The starting design was a 67-residue minibinder, built from several strands and a helix, that had no reliably predicted placement on its target, a NUDIX domain-containing protein from Bacillota.

Target sequence, possibly one domain of the protein: MICKTYPFGSLKQYKYALVLSEYQGKILLSRHKARSTWETQGGHIEPGEQPLDAAKRELFEESGAVDFTLTPLCDCRAGEEGADGWDNGIAYRAVIRELGPLPESEMAEVRQFDALPENLTYPAIVFSLFQALQKADF

Starting binder: PKKYEKNGVKSEEKSEGIFSVTYKGKEMPFLLKSESKEVIKLPSQVKVDEETINLIKSVIKDFVKLQ

All structures and effects described here were computed, and none was measured in the lab. Each mutant was compared with the parent sequence, meaning the best binder design up to that point.

## Mutant 1: Glu16Lys

Glu16Lys ranked worse than the starting design and was dropped. It reversed a charge in a binder loop, but neither version had a dependable placement, so there were no contacts to explain the result.

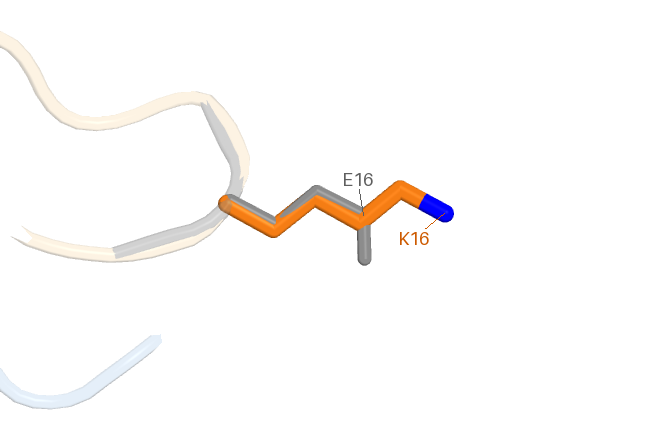
Glu16Lys with the old binder laid onto the new pose, the old side chain gray and the new one orange; target residues, blue in close-ups, are too distant to appear. Each close-up shows one of several predicted models, with close polar atoms joined by dashes; a bond that most other predictions lack is treated as absent in the text.

## Mutant 2: Asp62Glu

Asp62Glu came out ahead in the prediction and became the parent sequence. It lengthened a side chain in the binder's helix by one methylene while keeping the negative charge. The binder could now be placed on the target, yet Glu62 made no persistent contact with it, so any benefit was probably indirect. Glutamate's greater preference for helices may have helped the fold.

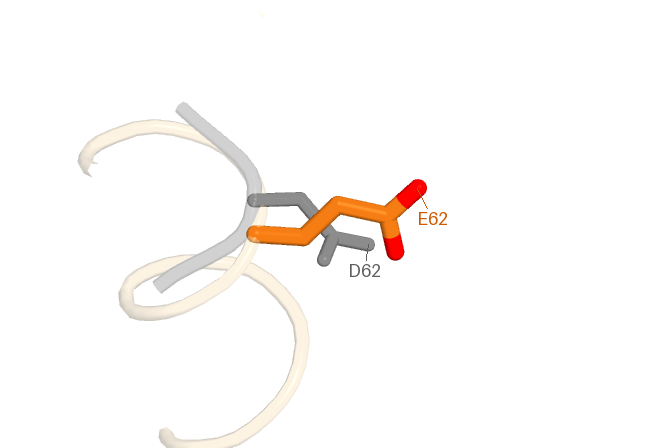
Asp62Glu, with no target residue near enough to be drawn.

## Mutant 3: Leu42Glu

With Leu42Glu, computed binding went down sharply, and the leucine was kept. From its binder loop, Leu42 had rested against target Arg57 and Phe60, whereas the mutant had no reliable placement. Although glutamate might seem a good partner for arginine, this spot probably needed a nonpolar group against the phenyl ring and the arginine's hydrocarbon stem.

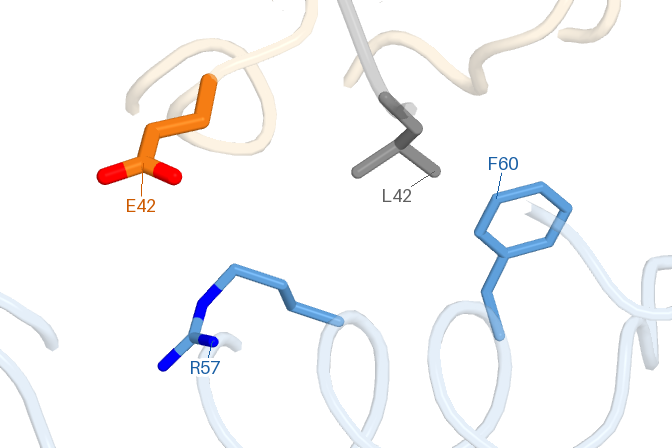
Leu42Glu laid onto the earlier design's pose, beside target Arg57 and Phe60.

## Mutant 4: Lys33Leu

Lys33Leu outperformed the parent sequence in silico and was carried forward. This residue, in the binder's fourth strand, lay against target Asp53 both before and after, so the contacts did not explain the gain. The lysine had formed no salt bridge with that aspartate, and leucine may have offered similar packing with less flexibility and no charge to desolvate.

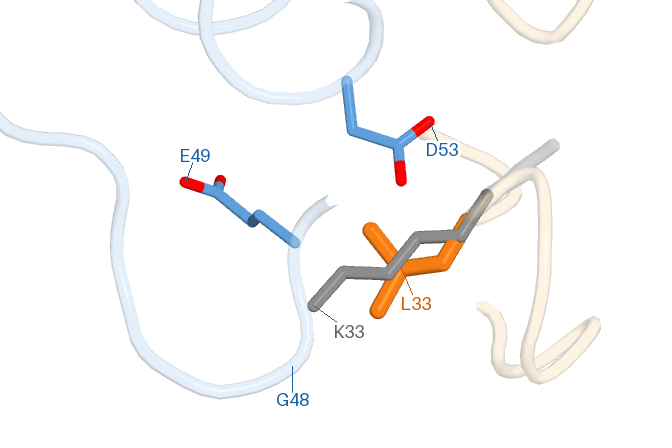
Lys33Leu with target Gly48, Glu49 and Asp53.

## Mutant 5: Glu35Lys and Pro43Ile

Together, Glu35Lys and Pro43Ile ranked far worse, and neither was kept. Both sat in binder loops, where Glu35 had touched and hydrogen-bonded to target Gln50 and Pro43 had leaned on target Glu61. The mutant could not be placed with confidence. The charge reversal, the loss of proline's backbone rigidity, or both could have been responsible.

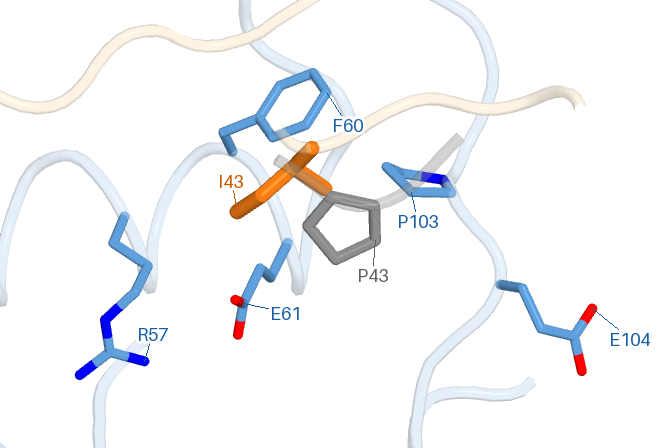
Pro43Ile with target Arg57, Phe60, Glu61, Pro103 and Glu104.

## Mutant 6: Glu16Tyr

Glu16Tyr was predicted to be very damaging and was discarded. In the parent sequence, binder Glu16 made a backbone hydrogen bond to target Lys56; with tyrosine, no dependable complex emerged. Since lysine had also done worse here, an acidic side chain may have suited this loop and its positively charged neighbour on the target.

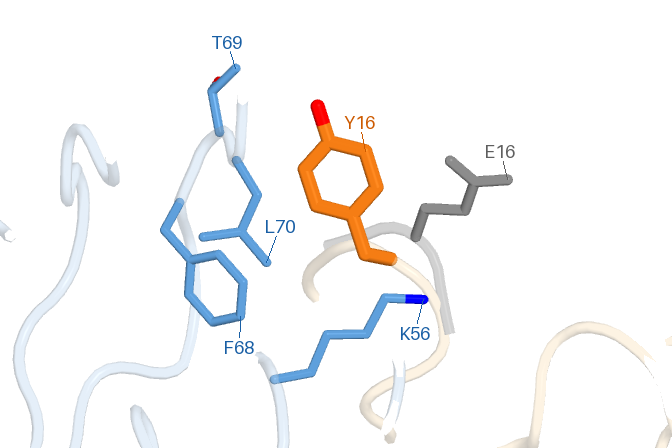
Glu16Tyr with target Lys56, Phe68, Thr69 and Leu70.

## Mutant 7: Ser34Thr

Computed binding went up greatly with Ser34Thr, which joined the parent sequence. The serine, in a binder loop, had hydrogen-bonded to target Asp53 through backbone and side chain, while threonine was modelled as simply nestling against it.

Elsewhere, binder Glu16 gained packing and a salt bridge with target Lys56, and binder Ser15 moved its hydrogen bond from the backbone of target Val66 to Asp67. Binder Pro29 and Leu31 lost contact with target Phe60 and Lys56, respectively. Threonine's extra methyl may have constrained the loop and adjusted the wider fit, though no single contact clearly accounted for the gain.

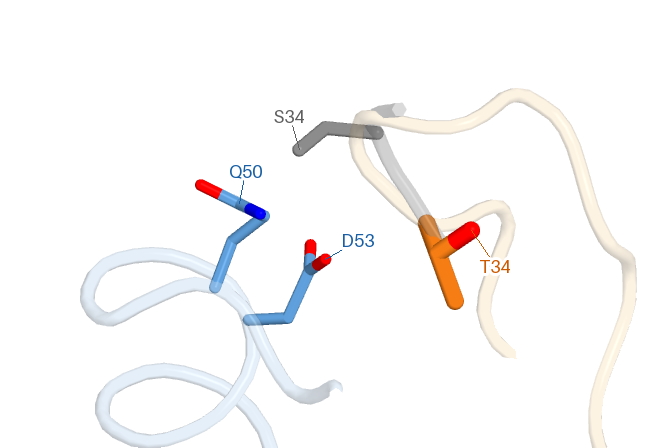
Ser34Thr with target Gln50 and Asp53.

## Mutant 8: Gln45Lys

Gln45Lys came out far behind in the prediction and was not adopted. Gln45, in a binder loop, had sat against target Glu104, which the lysine only grazed despite its opposite charge. The binder also shifted, so that its Ser15 lost the hydrogen bond and packing with target Asp67, and its Glu16 lost packing with target Lys56. These distant losses may have mattered more than the local one.

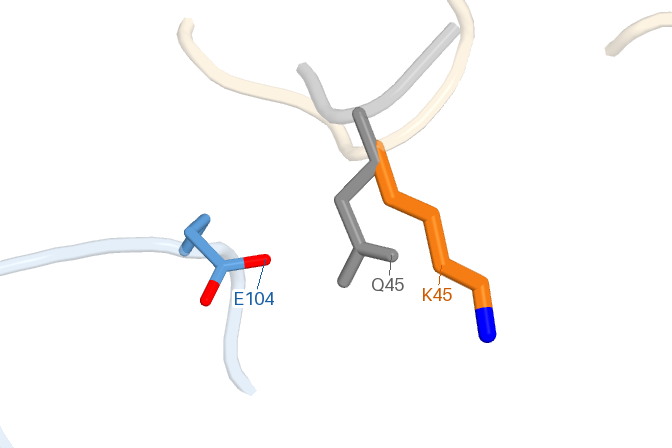
Gln45Lys with target Glu104.

## Mutant 9: Leu42Phe

Leu42Phe underperformed badly in silico, leaving the parent sequence unchanged. Leucine's fit against target Arg57 and Phe60 gave way to an uncertain placement of the whole binder. As both an acid and a larger aromatic had fared poorly, the site appeared to depend on leucine's size and shape as well as its nonpolar character.

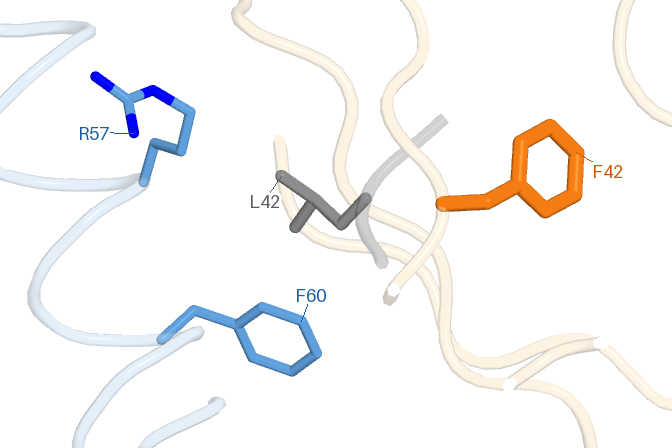
Leu42Phe with target Arg57 and Phe60.

## Mutant 10: Ser20Val and Ile40Lys

The combination of Ser20Val and Ile40Lys was predicted to be advantageous, and both were carried forward. Neither original residue had touched the target consistently. Now Val20, in the binder's third strand, met target Val66, a natural nonpolar pairing. Lys40, in its fifth strand, formed salt bridges with target Glu46 and Glu49, which plausibly offset the like charge of nearby target Arg57.

The binder shifted too. Its Ser15 left target Asp67 to hydrogen-bond with the Val66 backbone and touch Phe68, its Pro29 returned to target Phe60, and its Glu16 lost packing with target Lys56. Neither mutation was tested alone, so the credit could not be divided.

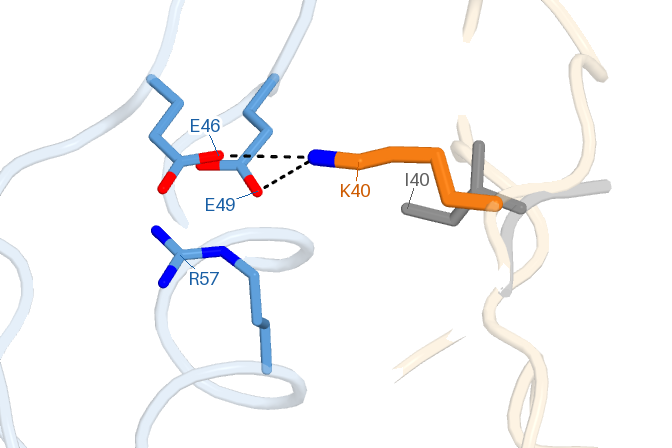
Ile40Lys with target Glu46, Glu49 and Arg57.

## Mutant 11: Lys14Gln

Lys14Gln lowered computed binding and was set aside. Lys14, in the binder's second strand, had lain along target Val66 and Asp67 and formed a salt bridge with target Glu98. Glutamine only skimmed these residues. Being shorter and neutral, it presumably could replace neither lysine's reach nor its charge on this acidic patch.

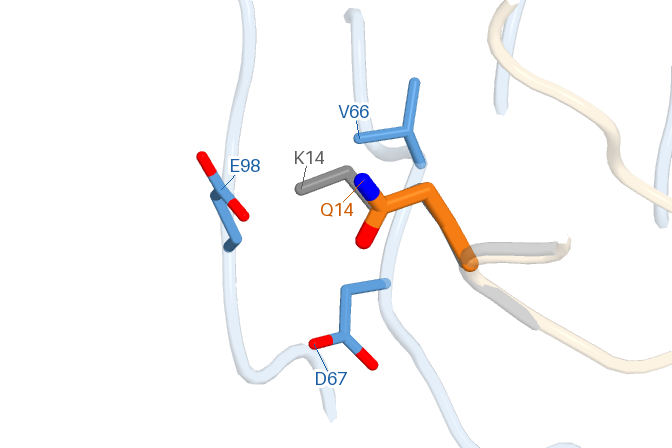
Lys14Gln with target Val66, Asp67 and Glu98.

## Mutant 12: Leu42Phe and Pro43Ala

Pairing Leu42Phe with Pro43Ala gave a mutant that ranked far worse and was dropped. The original binder loop had covered target Arg57, Phe60 and Glu61, but the altered binder found no trustworthy position. Leu42Phe alone had been very damaging in an earlier parent sequence and may have been sufficient here, leaving alanine's effect unknown.

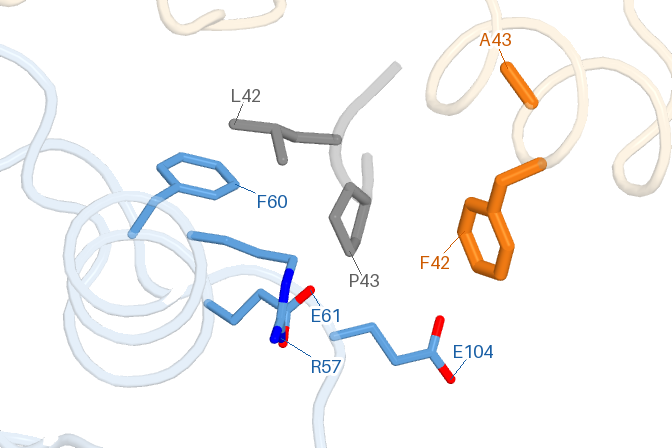
Leu42Phe and Pro43Ala laid onto the earlier design's pose, with target Arg57, Phe60, Glu61 and Glu104.

## Mutant 13: Gln45Lys

Tried on the updated parent sequence, Gln45Lys was predicted to be tolerated, ranking about level, and was not kept. Binder Gln45 now only brushed target Glu104, and lysine made similarly faint contact with target Leu102. The position may have mattered less once the binder had shifted, a reminder that a mutation's effect can depend on the sequence around it.

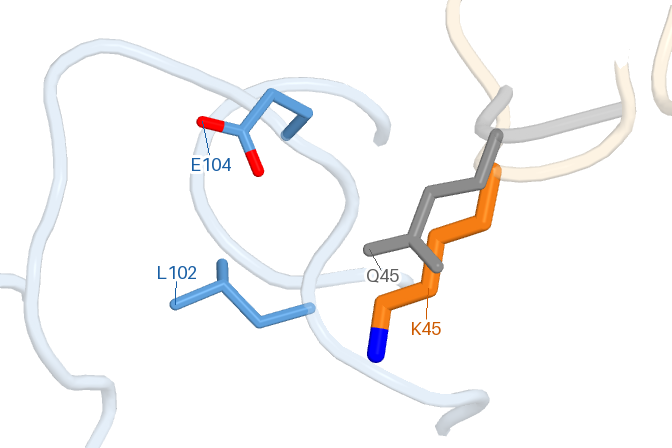
Gln45Lys with target Leu102 and Glu104.

## Mutant 14: Lys14Trp and Lys40Arg

Lys14Trp with Lys40Arg came out behind in the prediction, so both lysines stayed. Binder Trp14 still touched target Asp67 but lost the Val66 contact and the Glu98 salt bridge. Binder Arg40, although still positive, exchanged the salt bridges to target Glu46 and Glu49 for a hydrogen bond to the backbone of target Pro47. Lost charge pairing was a likely cause, but either site could have been responsible.

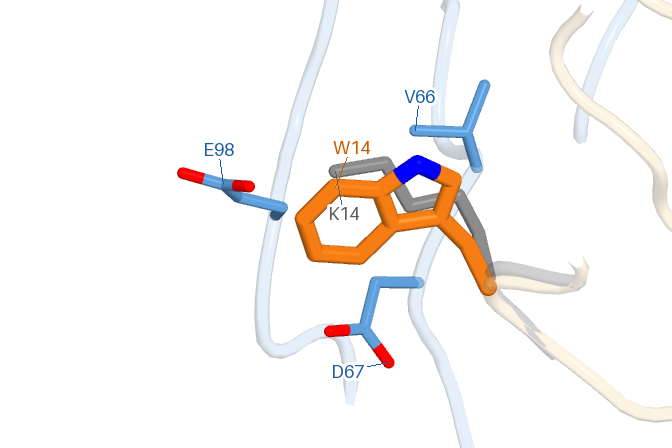
Lys14Trp with target Val66, Asp67 and Glu98.

## Mutant 15: Glu35Thr

Glu35Thr underperformed in silico and was rejected. Threonine preserved a hydrogen bond to target Gln50 but lacked glutamate's packing against it, and binder Leu31 lost contact with target Asp53. The longer side chain therefore seemed to contribute more to this loop's fit than a hydrogen bond alone.

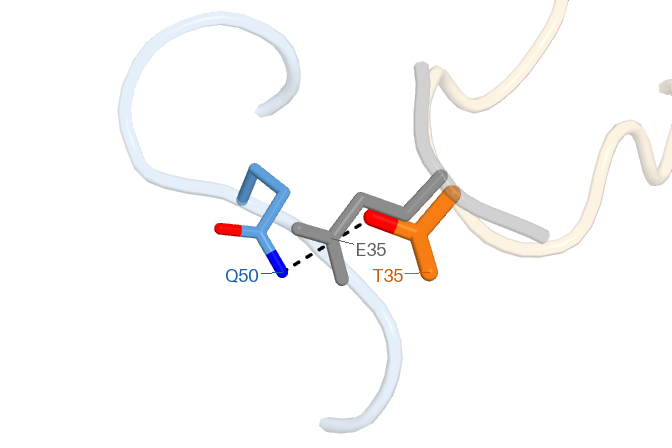
Glu35Thr with target Gln50.

## Mutant 16: Leu32Val

Computed binding was essentially unchanged by Leu32Val, and the parent sequence stood. Either residue, in the binder's fourth strand, made only glancing contact with target Asp53, which may explain why a smaller side chain was tolerated. Binder Leu31 again lost its contact with target Asp53, suggesting that this loss alone was not costly.

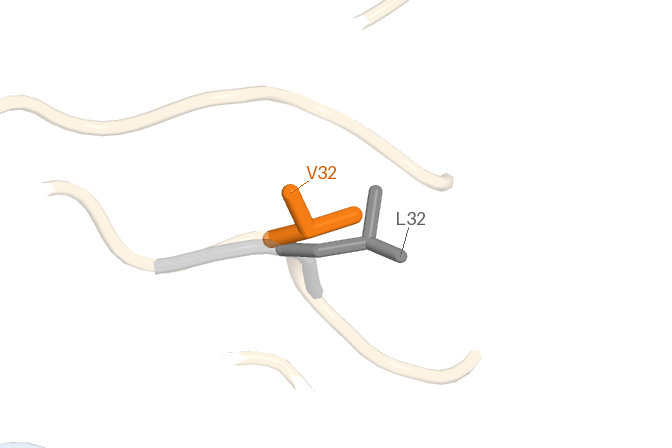
Leu32Val, with no target residue close enough to be shown.

## Mutant 17: Ile56Val

Ile56Val ranked about the same as the parent sequence and was not carried forward. This position in the binder's helix had no lasting target contact in either form, and removing one methyl group apparently disturbed little.

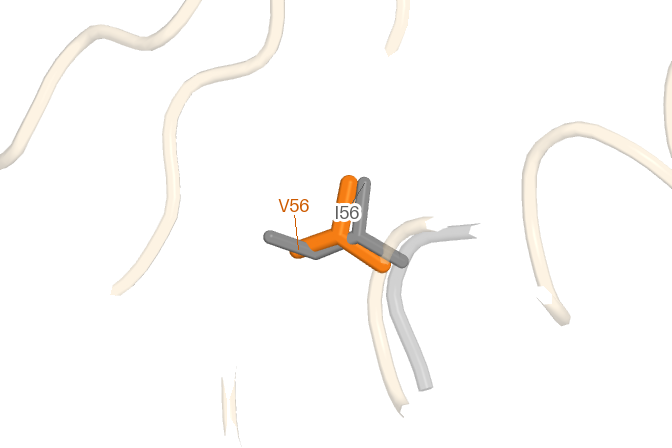
Ile56Val, with no target residue within drawing distance.

## Mutant 18: Pro29Tyr and Leu33Lys

Pro29Tyr combined with Leu33Lys was predicted to be damaging, and neither was retained. In the binder's fourth strand, Tyr29 kept the contact with target Phe60 and also reached Val66, while Lys33 still lay against target Asp53.

Binder Val20, however, lost its contact with target Val66. Binder Ser15 left the target's Val66 backbone and Phe68 for hydrogen bonds to Asp67 and Arg97, and binder Glu16 regained packing with target Lys56. Tyrosine may have crowded out Val20, but Leu33Lys also undid an earlier gain, so the loss could not be assigned to tyrosine.

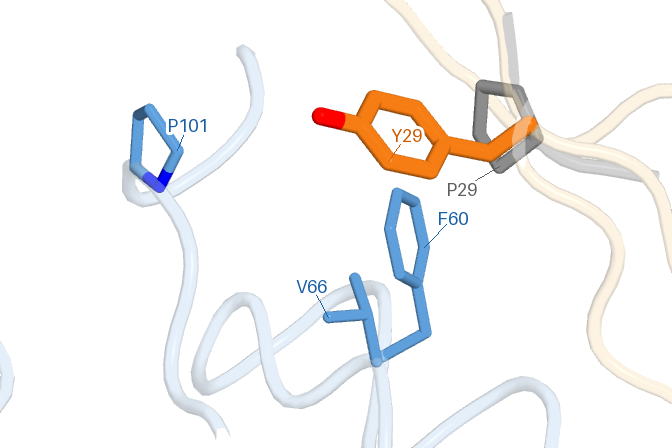
Pro29Tyr with target Phe60, Val66 and Pro101.

## The resulting design

The best design was mutant 10, carrying Ser20Val, Lys33Leu, Ser34Thr, Ile40Lys and Asp62Glu. It ranked far better than the start and had a confidently predicted interface.

Final binder: PKKYEKNGVKSEEKSEGIFVVTYKGKEMPFLLLTESKEVKKLPSQVKVDEETINLIKSVIKEFVKLQ

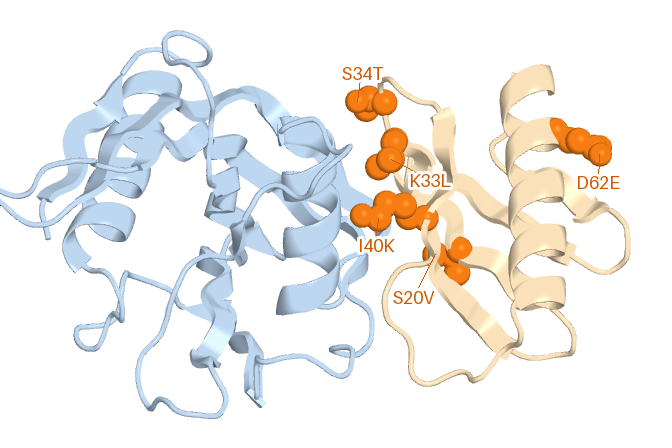
The whole final complex, with the target pale blue, the binder pale orange and the side chains that differ from the start as orange spheres.

The predictions favored a binder with compact nonpolar side chains along the target's helix. Binder Leu42 against target Arg57 and Phe60 was especially sensitive to replacement. Around it, binder Pro43 met target Glu61, Pro29 met target Phe60, and Leu31 and Leu33 covered target Asp53. On the neighbouring target strand, Phe68 and Val66 received binder Ile18 and Val20, respectively, and offered their backbone to binder Ser15 for hydrogen bonding.

Among the polar contacts, the predictions favored lysine at binder position 14 for target Glu98 and at position 40 for target Glu46 and Glu49. Glutamate was preferred at binder position 16, by target Lys56, and at position 35, by target Gln50. Binder position 34 did better with threonine, which in the final model both touched and hydrogen-bonded to target Asp53. Away from the interface, glutamate was preferred to aspartate at binder position 62.

The binder changes to avoid, by these predictions, were an acid or a bulky aromatic at 42, lysine or tyrosine at 16, a shorter side chain at 35, and replacements that gave up the lysine salt bridges. Changing Pro29 or Pro43 also looked risky, although each was tested only alongside another mutation.